Substitutions in an antibody Fv against mannose-6-phosphate isomerase

The target was mannose-6-phosphate isomerase of the cupin superfamily, possibly a single domain of it: MVYQINIEKETLNNNYFRKVLNTTNTQQLVVMSIKPGENIPSEIHPKIDQFIRVEKGNIIAKINGIETNKLSDGDAIMIPANTQHEIINPSTTEHCKLYTIYSPPNHPPNRVDIEKPKEDEHEDEKYEKKYLKYKNKYLLLKKSEQ

The starting Fv, numbered sequentially along each chain, was: VH: QVQLVQSGAEVKKPGESVKVSCKASGYTSPNYTMHWVRQAPGQGLEWMGWIFPKEDVTQYNEKFKGRVTITADKSTSTAYMELSSLRSEDTAVYYCARQGRNGYYWGQGTTVTVSS VL: DIQMTQSPSSLSASVGDRVTITCKASQNVLKLFAWYQQKPGKAPKLLISSADKLQSGVPSRFSGSGSGTDFTLTISSLQPEDFATYFCQQLLVNYWTFGQGTKVEIK

Folding the sequences together gives this model.
Amino acid sequence: MVYQINIEKETLNNNYFRKVLNTTNTQQLVVMSIKPGENIPSEIHPKIDQFIRVEKGNIIAKINGIETNKLSDGDAIMIPANTQHEIINPSTTEHCKLYTIYSPPNHPPNRVDIEKPKEDEHEDEKYEKKYLKYKNKYLLLKKSEQ
Amino acid sequence: QVQLVQSGAEVKKPGESVKVSCKASGYTSPNYTMHWVRQAPGQGLEWMGWIFPKEDVTQYNEKFKGRVTITADKSTSTAYMELSSLRSEDTAVYYCARQGRNGYYWGQGTTVTVSS
Amino acid sequence: DIQMTQSPSSLSASVGDRVTITCKASQNVLKLFAWYQQKPGKAPKLLISSADKLQSGVPSRFSGSGSGTDFTLTISSLQPEDFATYFCQQLLVNYWTFGQGTKVEIK
């Protein structure tokens, strides 16, 4: 079915972490809004190419463990299959609005995530957050004993 | 800092297999890859393969023709590389390299000697 | 495969010298590129990631430059502890490839 939109307006007006706009047999169009300091966790798609275009804001793509240059309004990156990638919003104040095309589709056709799903967090990420939380409390307590 | 401790040196005969372990200790990132690289005496670095344990995805250097198998045990933070049908040219130091924040940390290396 | 070619294969230098090592990729690798230092009997140590980002704890006399196919490692004032072999690496693809190495020896 032919699908026609204004992708700039759809991307800028989206406030959900992830919203699938359209899915065919060979492509999937998704808009995303990434909160300040938030990320799309590290992934590898063995058979999926992913195009990402930033409409507003900034991201850093970490490719195979190495940070790229920051991408801002109008910048794009095409990530081939079998490439480890993480997408990070480095801003402390601004959302990043982007759209992405998976070739072939990655998500269920009707997926909407209002917020970043907790199930997208790996167990190691969960333990890391807990560890940092308790480490910071310990350091603050130790400093107060001075 | 993540520290990588590899299993000890191995002496093998041609046709045997070797399994090298690489244990990550200390603070670890939840989104890491582990690569295996070897270095024959006086030679450069040769990539063998990698694993992304989060998604259980692997890729191998075709040179080894299916002789290499890389696995991970997330409960023990340990990766393994098994090389089968050993040949004398497989004599090398075998390194694991784990993804860090921006780049890779390397294990101390494991010497594998294959002699008849 | 992406071939990485280092130049020179070896060099002799004195303490205090400026040392330059080059690495050429067979195709555009953007800045997905790293430099390593390796001393005899030791594992490679990451010096520079993303072509020009100095790793924590690495002395500021080390610097990297380049993008695409041509990359340079510079040691501005060589110190005794810098006598080692240096390797370049591309990370554009998961199938890692390394340069042949450049041995820096005391003159």

Every structure and binding effect described here was computed, not measured.

1. We begin with heavy-chain Phe52Trp + Gln59Tyr and light-chain Lys31Asn + Phe33Leu. Their predicted consequence was strengthened binding, making this design the running best. In CDR-H2, Trp52 still covered the target's Glu43 and Ile44, while Tyr59 gave up a hydrogen bond to target Asn82. In CDR-L1, Asn31 replaced a loosely engaged lysine, bonding to the backbone of target Glu67 and resting against Thr68. That bond may have helped, but the pose also shifted, so no single substitution could take the credit.

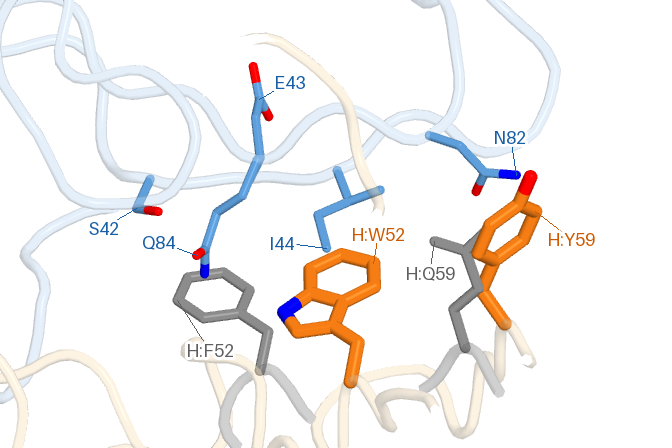
Heavy-chain Phe52Trp + Gln59Tyr near target Glu43, Ile44 and Asn82, with old side chains gray, new ones orange and target residues blue. Dashes in these pictures mark polar contacts in a single prediction; the text goes by what most predictions agree on, which may be fewer bonds.

2. Heavy-chain Val57Tyr and light-chain Ser49Val + Val93Ser rendered the binder more potent in prediction, and were carried forward. Valine at heavy-chain 57 had reached only the target's Pro46; the longer tyrosine also met Asn82 and hydrogen-bonded to it. Framework Val49 kept serine's contact with target Ile66, plausibly a better hydrophobic match, and Ser93 kept its main-chain bond to target Asn64.

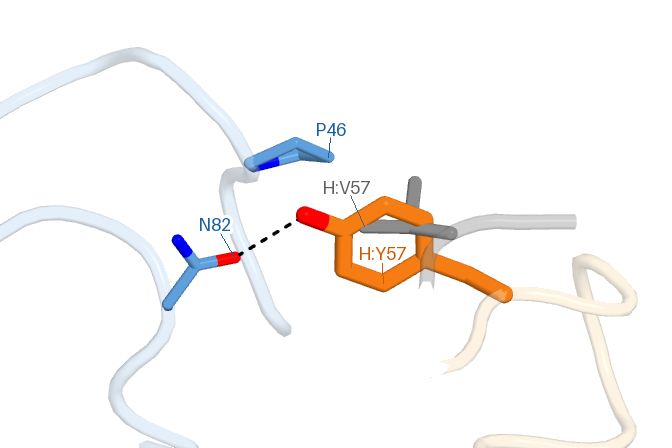
Heavy-chain Val57Tyr with target Pro46 and Asn82.

3. Against the target, the variant with heavy-chain Asn31Ser + Trp50Asp + Tyr59Val and light-chain Leu91Ser was predicted to perform far worse than the running best. Every side chain shrank. Ser31 lost hydrogen bonds to the target's Ser42 and His122, Asp50 let go of target Ile44, Val59 of target Asn82, and Ser91 of target Ile66. The pose moved, probably because short polar groups could not cover the exposed isoleucines.

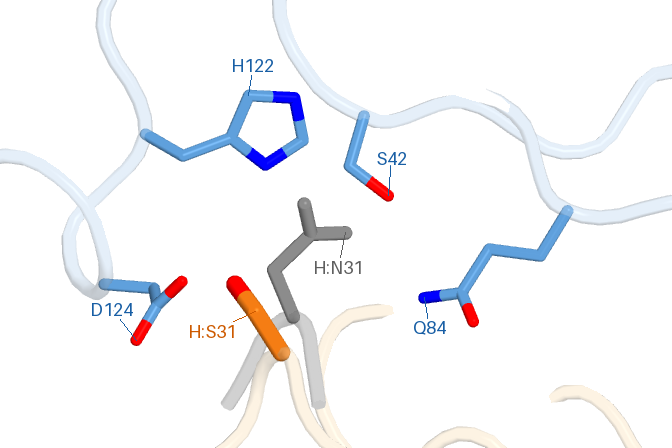
Heavy-chain Asn31Ser with target Ser42, Gln84 and His122.

4. With heavy-chain Ser29Phe + Thr33Val + Asp56Gly, the modelled association seemed to deteriorate. Ser29 in CDR-H1 had touched the target's Asp124, whereas phenylalanine found no lasting partner. Positions 33 and 56 contributed little before or after. Heavy-chain Asn31 also lost its bond to target Ser42, suggesting a disturbed CDR-H1.

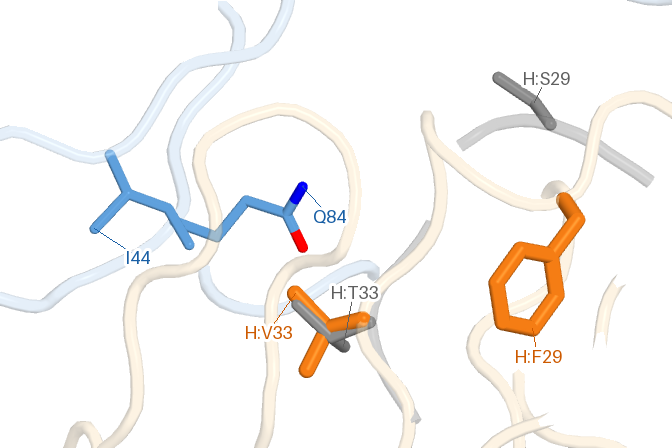
Heavy-chain Ser29Phe + Thr33Val with target Ile44 and Gln84, the old binder overlaid on the new pose.

5. As far as predicted binding went, heavy-chain Asn31Arg + Glu55Lys with light-chain Leu92Ala + Asn94Ser was beneficial, and became the running best. Arg31 preserved asparagine's bonds to the target's Ser42 and Gln84 and, while losing His122, lay along Pro41 and formed a salt bridge with Asp120. Position 55, an idle glutamate, now paired as lysine with target Glu43. Positive charge plausibly suited this acidic patch, although Ala92 meanwhile lost a main-chain bond to target Asn64 and Ser94 merely stayed beside target Asn82.

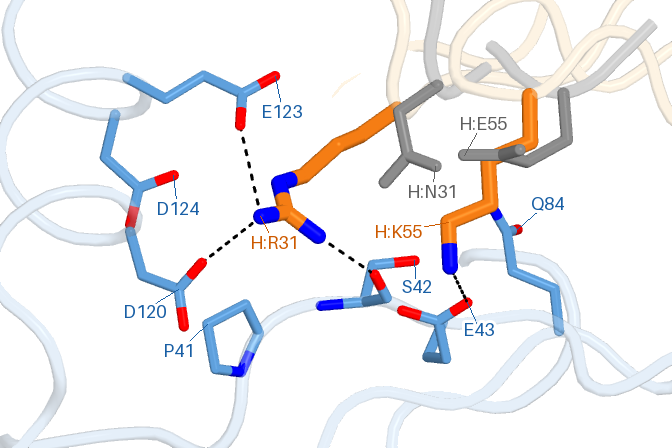
Heavy-chain Asn31Arg + Glu55Lys with target Pro41, Ser42, Glu43, Gln84 and Asp120.

6. The computed consequence of heavy-chain Thr33Ile + Tyr57His and light-chain Ser50Val was greatly weakened binding. Ile33 settled against the target's Ile44 and Gln84, but His57 kept only Pro46, where tyrosine had by now also covered Ile44. In CDR-L2, Val50 traded serine's bond to the backbone of target Glu67 for contact with Ile66. Light-chain Asn31 lost its bond there too, leaving that backbone apparently less well anchored.

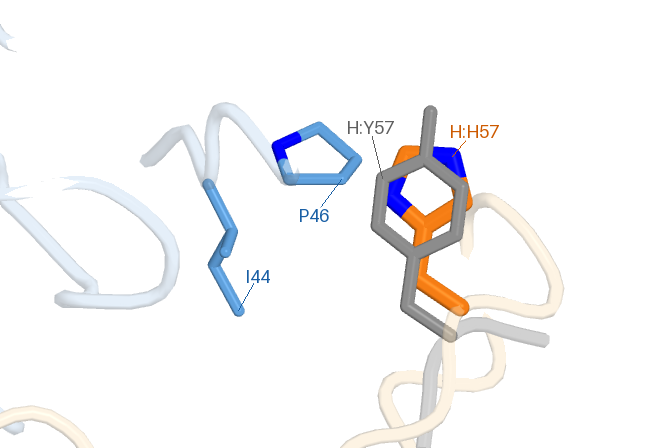
Heavy-chain Tyr57His with target Ile44 and Pro46.

7. Heavy-chain Trp50Met and light-chain Ser50Tyr + Leu91His left the binder far less potent in the model. Methionine only grazed the target's Ile44, where the broad indole had spanned Ile44 and Asn82. Tyr50 reached target Thr68 and Asn69 but abandoned Glu67. His91 kept its main-chain bond to target Asn64 without leucine's close fit against it. The new contacts evidently did not make up for these losses.

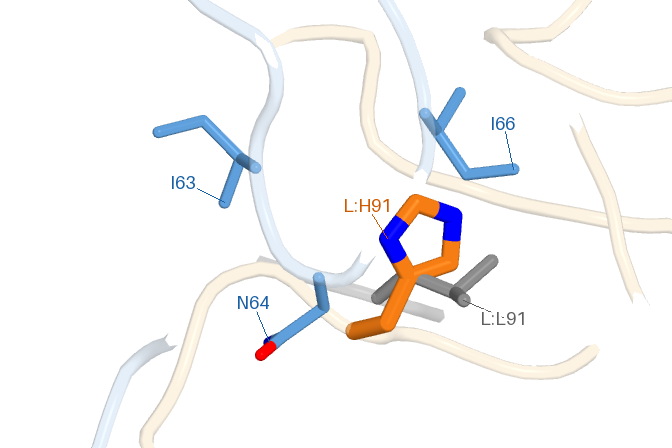
Light-chain Leu91His with target Ile63, Asn64 and Ile66.

8. The light-chain Leu32Arg + Ser50Trp + Ala92Phe + Ser93Gly variant was predicted to perform far worse than the running best. No reliable pose emerged, so its contacts could not be read. Leu32 had nestled against the target's Ile63, Ile66 and Thr68; charge there, with bulky rings at light-chain 50 and 92, may have been too much to accommodate.

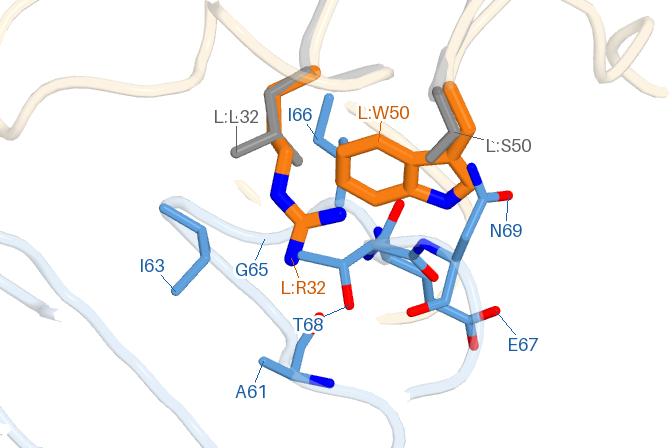
Light-chain Leu32Arg + Ser50Trp overlaid on the earlier design's pose, with target Ile63, Ile66, Glu67 and Thr68.

9. With heavy-chain Tyr59Ile + Asn102Glu and light-chain Leu91Ile, predicted association appeared to decline. Ile59 still touched the target's Asn82, and Ile91 reproduced leucine's contacts with target Asn64 and Ile66. Glu102 in CDR-H3 lost only faint contacts, and heavy-chain Trp50 left target Asn82 as Tyr57 regained it. The contacts offered no clear explanation.

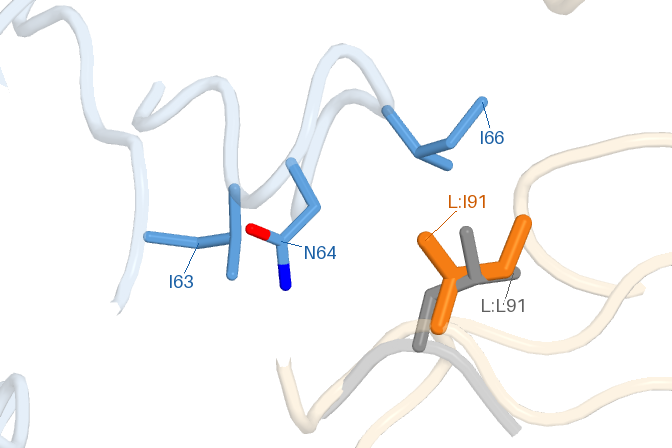
Light-chain Leu91Ile with target Ile63, Asn64 and Ile66.

10. For computed binding, heavy-chain Tyr27Leu with light-chain Leu32Lys + Leu91Tyr + Ser93Asn was strongly detrimental. Leu27 extended tyrosine's contact with target Tyr127 along the helix to Tyr134. Lys32, however, held only the target's Ile63, losing Ile66 and Thr68, as might be expected of a charge on a largely nonpolar patch. Tyr91 and Asn93 kept their main-chain bonds to target Asn64, though Tyr91 fitted it less closely.

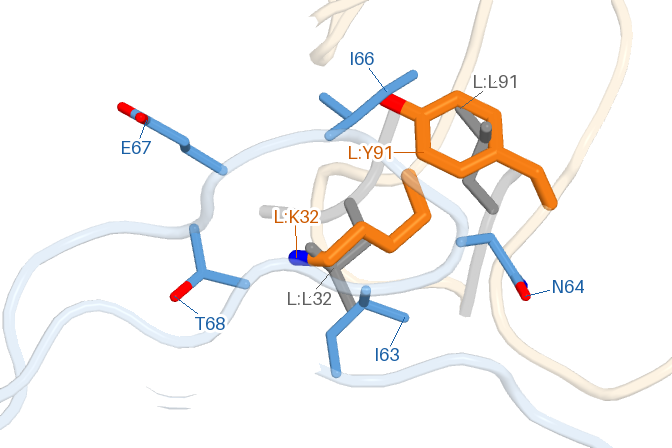
Light-chain Leu91Tyr + Leu32Lys with target Ile63, Asn64, Ile66 and Thr68.

11. The predicted consequence of heavy-chain Tyr59Leu + Tyr104Trp and light-chain Leu33Pro + Leu91Ile was weaker binding. In CDR-H3, Tyr104 had hydrogen-bonded to the backbone of target Asn64; tryptophan, lacking the hydroxyl, leaned on Ile66 instead. Leu59 and Ile91 retained their partners. Pro33 made no steady contact and may have strained CDR-L1, where Asn31 lost its bond to target Glu67.

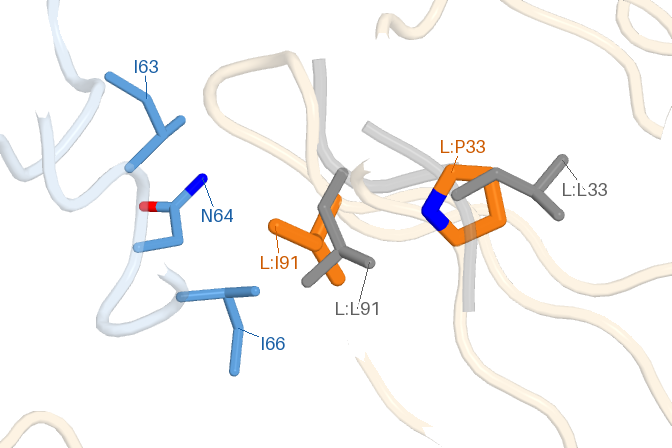
Light-chain Leu91Ile + Leu33Pro with target Ile63, Asn64 and Ile66.

12. Heavy-chain Tyr27Phe and light-chain Leu32Asn + Ser50Ala made the binder less potent in prediction. Phe27 moved from the target's Tyr127 to Lys130, Tyr131 and Tyr134, while heavy-chain Arg31 left target Ser42. Asn32 only brushed the patch leucine had filled, and Ala50 had no hydroxyl for target Glu67. More helix contact apparently did not compensate for looser loops.

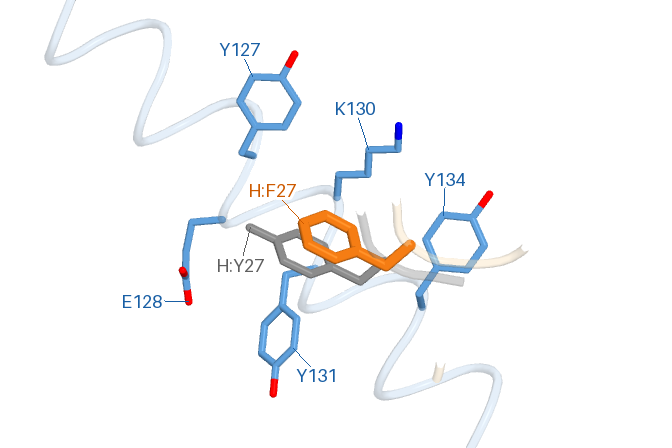
Heavy-chain Tyr27Phe with target Tyr127, Lys130, Tyr131 and Tyr134.

13. Against the target, the variant with heavy-chain Tyr32Lys + Tyr59Glu and light-chain Asn31Ile was computed to fare worse than the running best. Glu59 gained a hydrogen bond to the target's Asn82, but Ile31, though touching target Thr68 and Asn69, could not replace asparagine's bond to Glu67. Lys32 found no partner, and neighbouring Arg31 lost target Ser42 and Gln84, hinting that the lightly engaged Tyr32 had supported its loop.

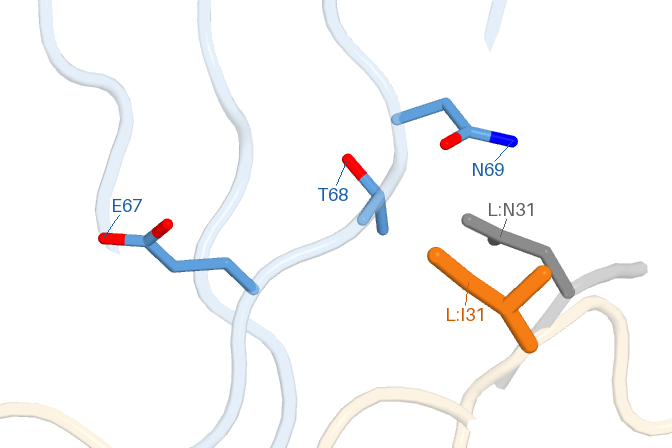
Light-chain Asn31Ile with target Glu67, Thr68 and Asn69.

14. With heavy-chain Ser29Ala + Lys54Arg and light-chain Val49Leu + Ser50Arg, modelled association seemed to weaken. Arg54 exchanged lysine's salt bridge to target Glu123 for one to Asp124 and bonded to the backbone of target Ser42, which heavy-chain Arg31 lost. Arg50 kept the bond to target Glu67, Leu49 stayed on target Ile66, and Ala29 remained unengaged. These contacts did not readily explain the decline.

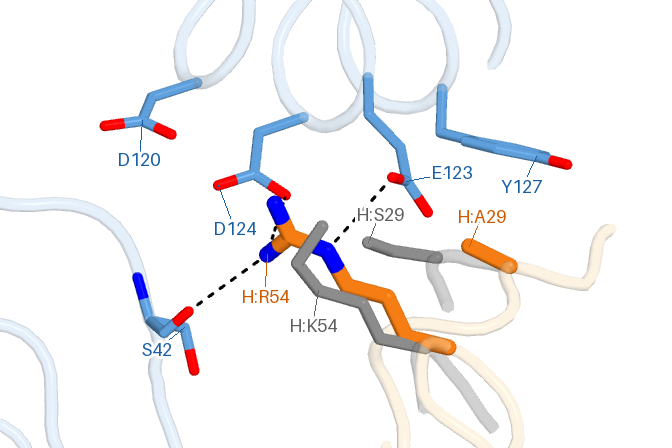
Heavy-chain Lys54Arg + Ser29Ala with target Ser42, Glu123 and Asp124.

15. As far as predicted binding went, heavy-chain Tyr27Arg + Trp50Tyr + Tyr59Leu with light-chain Leu91Ile was detrimental. Arg27 left the target's Tyr127 for a salt bridge with Glu128, and Tyr50 kept target Ile44 while bonding to the backbone of Asn82, which Leu59 still touched. Yet Ile91 sat less snugly on target Asn64, light-chain Ser93 lost its bond there, and heavy-chain Arg31 again left target Ser42. Those losses may have outweighed the gains.

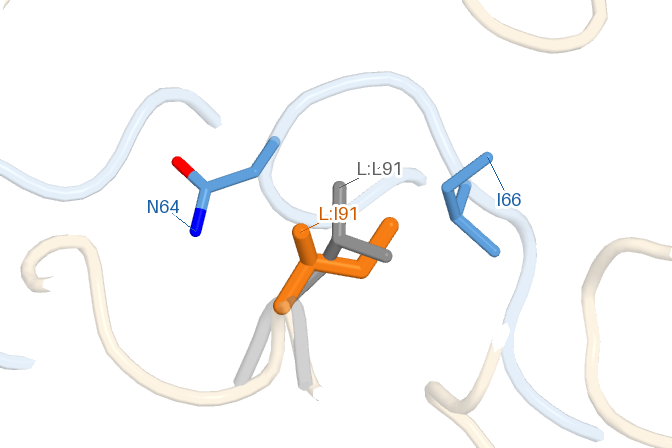
Light-chain Leu91Ile with target Asn64 and Ile66.

16. The computed consequence of heavy-chain Arg101Lys + Tyr104Phe and light-chain Leu32Tyr + Leu33Arg was much weaker binding. Lys101 lost arginine's salt bridge to the target's Glu128, and Phe104 lost the hydroxyl bond to target Asn64. Tyr32 matched leucine's contacts, but Arg33 engaged nothing, and light-chain Asn31 and Ser50 both released target Glu67. Arginine at a normally inward-facing position may have distorted CDR-L1.

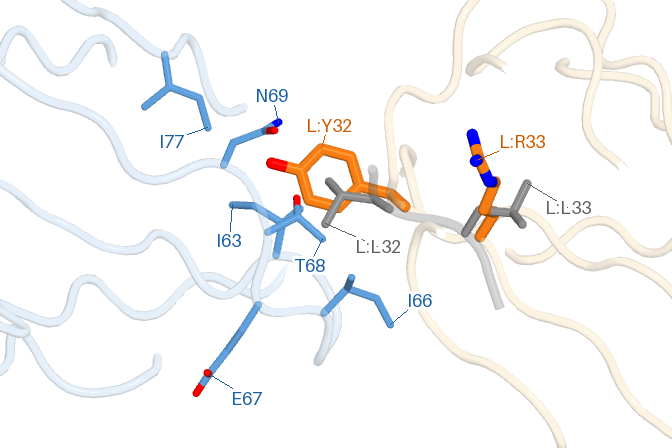
Light-chain Leu32Tyr + Leu33Arg with target Ile63, Ile66, Glu67 and Thr68.

The best overall was design 5, which included the substitutions of designs 1 and 2. It had a confidently modelled interface and was predicted to bind far better than the start: VH: QVQLVQSGAEVKKPGESVKVSCKASGYTSPRYTMHWVRQAPGQGLEWMGWIWPKKDYTYYNEKFKGRVTITADKSTSTAYMELSSLRSEDTAVYYCARQGRNGYYWGQGTTVTVSS VL: DIQMTQSPSSLSASVGDRVTITCKASQNVLNLLAWYQQKPGKAPKLLIVSADKLQSGVPSRFSGSGSGTDFTLTISSLQPEDFATYFCQQLASSYWTFGQGTKVEIK

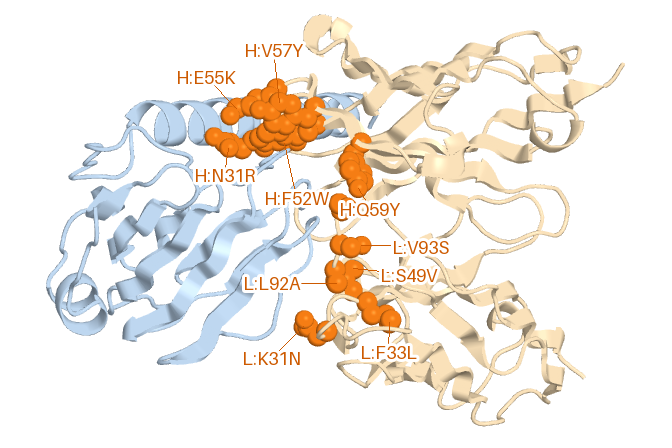
The final complex, with the target pale blue, the binder pale orange and side chains that differ from the start as orange spheres.

So what did this target want? Because substitutions always came in groups, each preference remains an inference. On the heavy chain, the predictions favored aromatics at 50, 52, 57 and 59 over the target's Ile44, Pro46 and Asn82. They favored positive charges at 31, 54, 55 and 101, facing target Asp120, Glu123, Glu43 and Glu128 respectively, with Arg31 also holding the backbone of target Ser42. Heavy-chain Tyr27 rested on the target's helix, and Gln99 bonded to target Gln84.

Along the target's stretch from Ile63 to Thr68, the predictions favored hydrophobic cover from light-chain Leu32, Val49 and Leu91. Beside it they favored precise hydrogen bonds: light-chain Asn31 and Ser50 to target Glu67, and heavy-chain Tyr104 and the light-chain backbone at 91 and 93 to target Asn64.

They disfavored shrinking the CDR-H2 aromatics, putting charged or polar residues at light-chain 32, replacing light-chain Ser50 or Leu91, and removing the hydroxyl of heavy-chain Tyr104. Extra contact with the target's helix was no advantage in the models when these loop anchors were lost.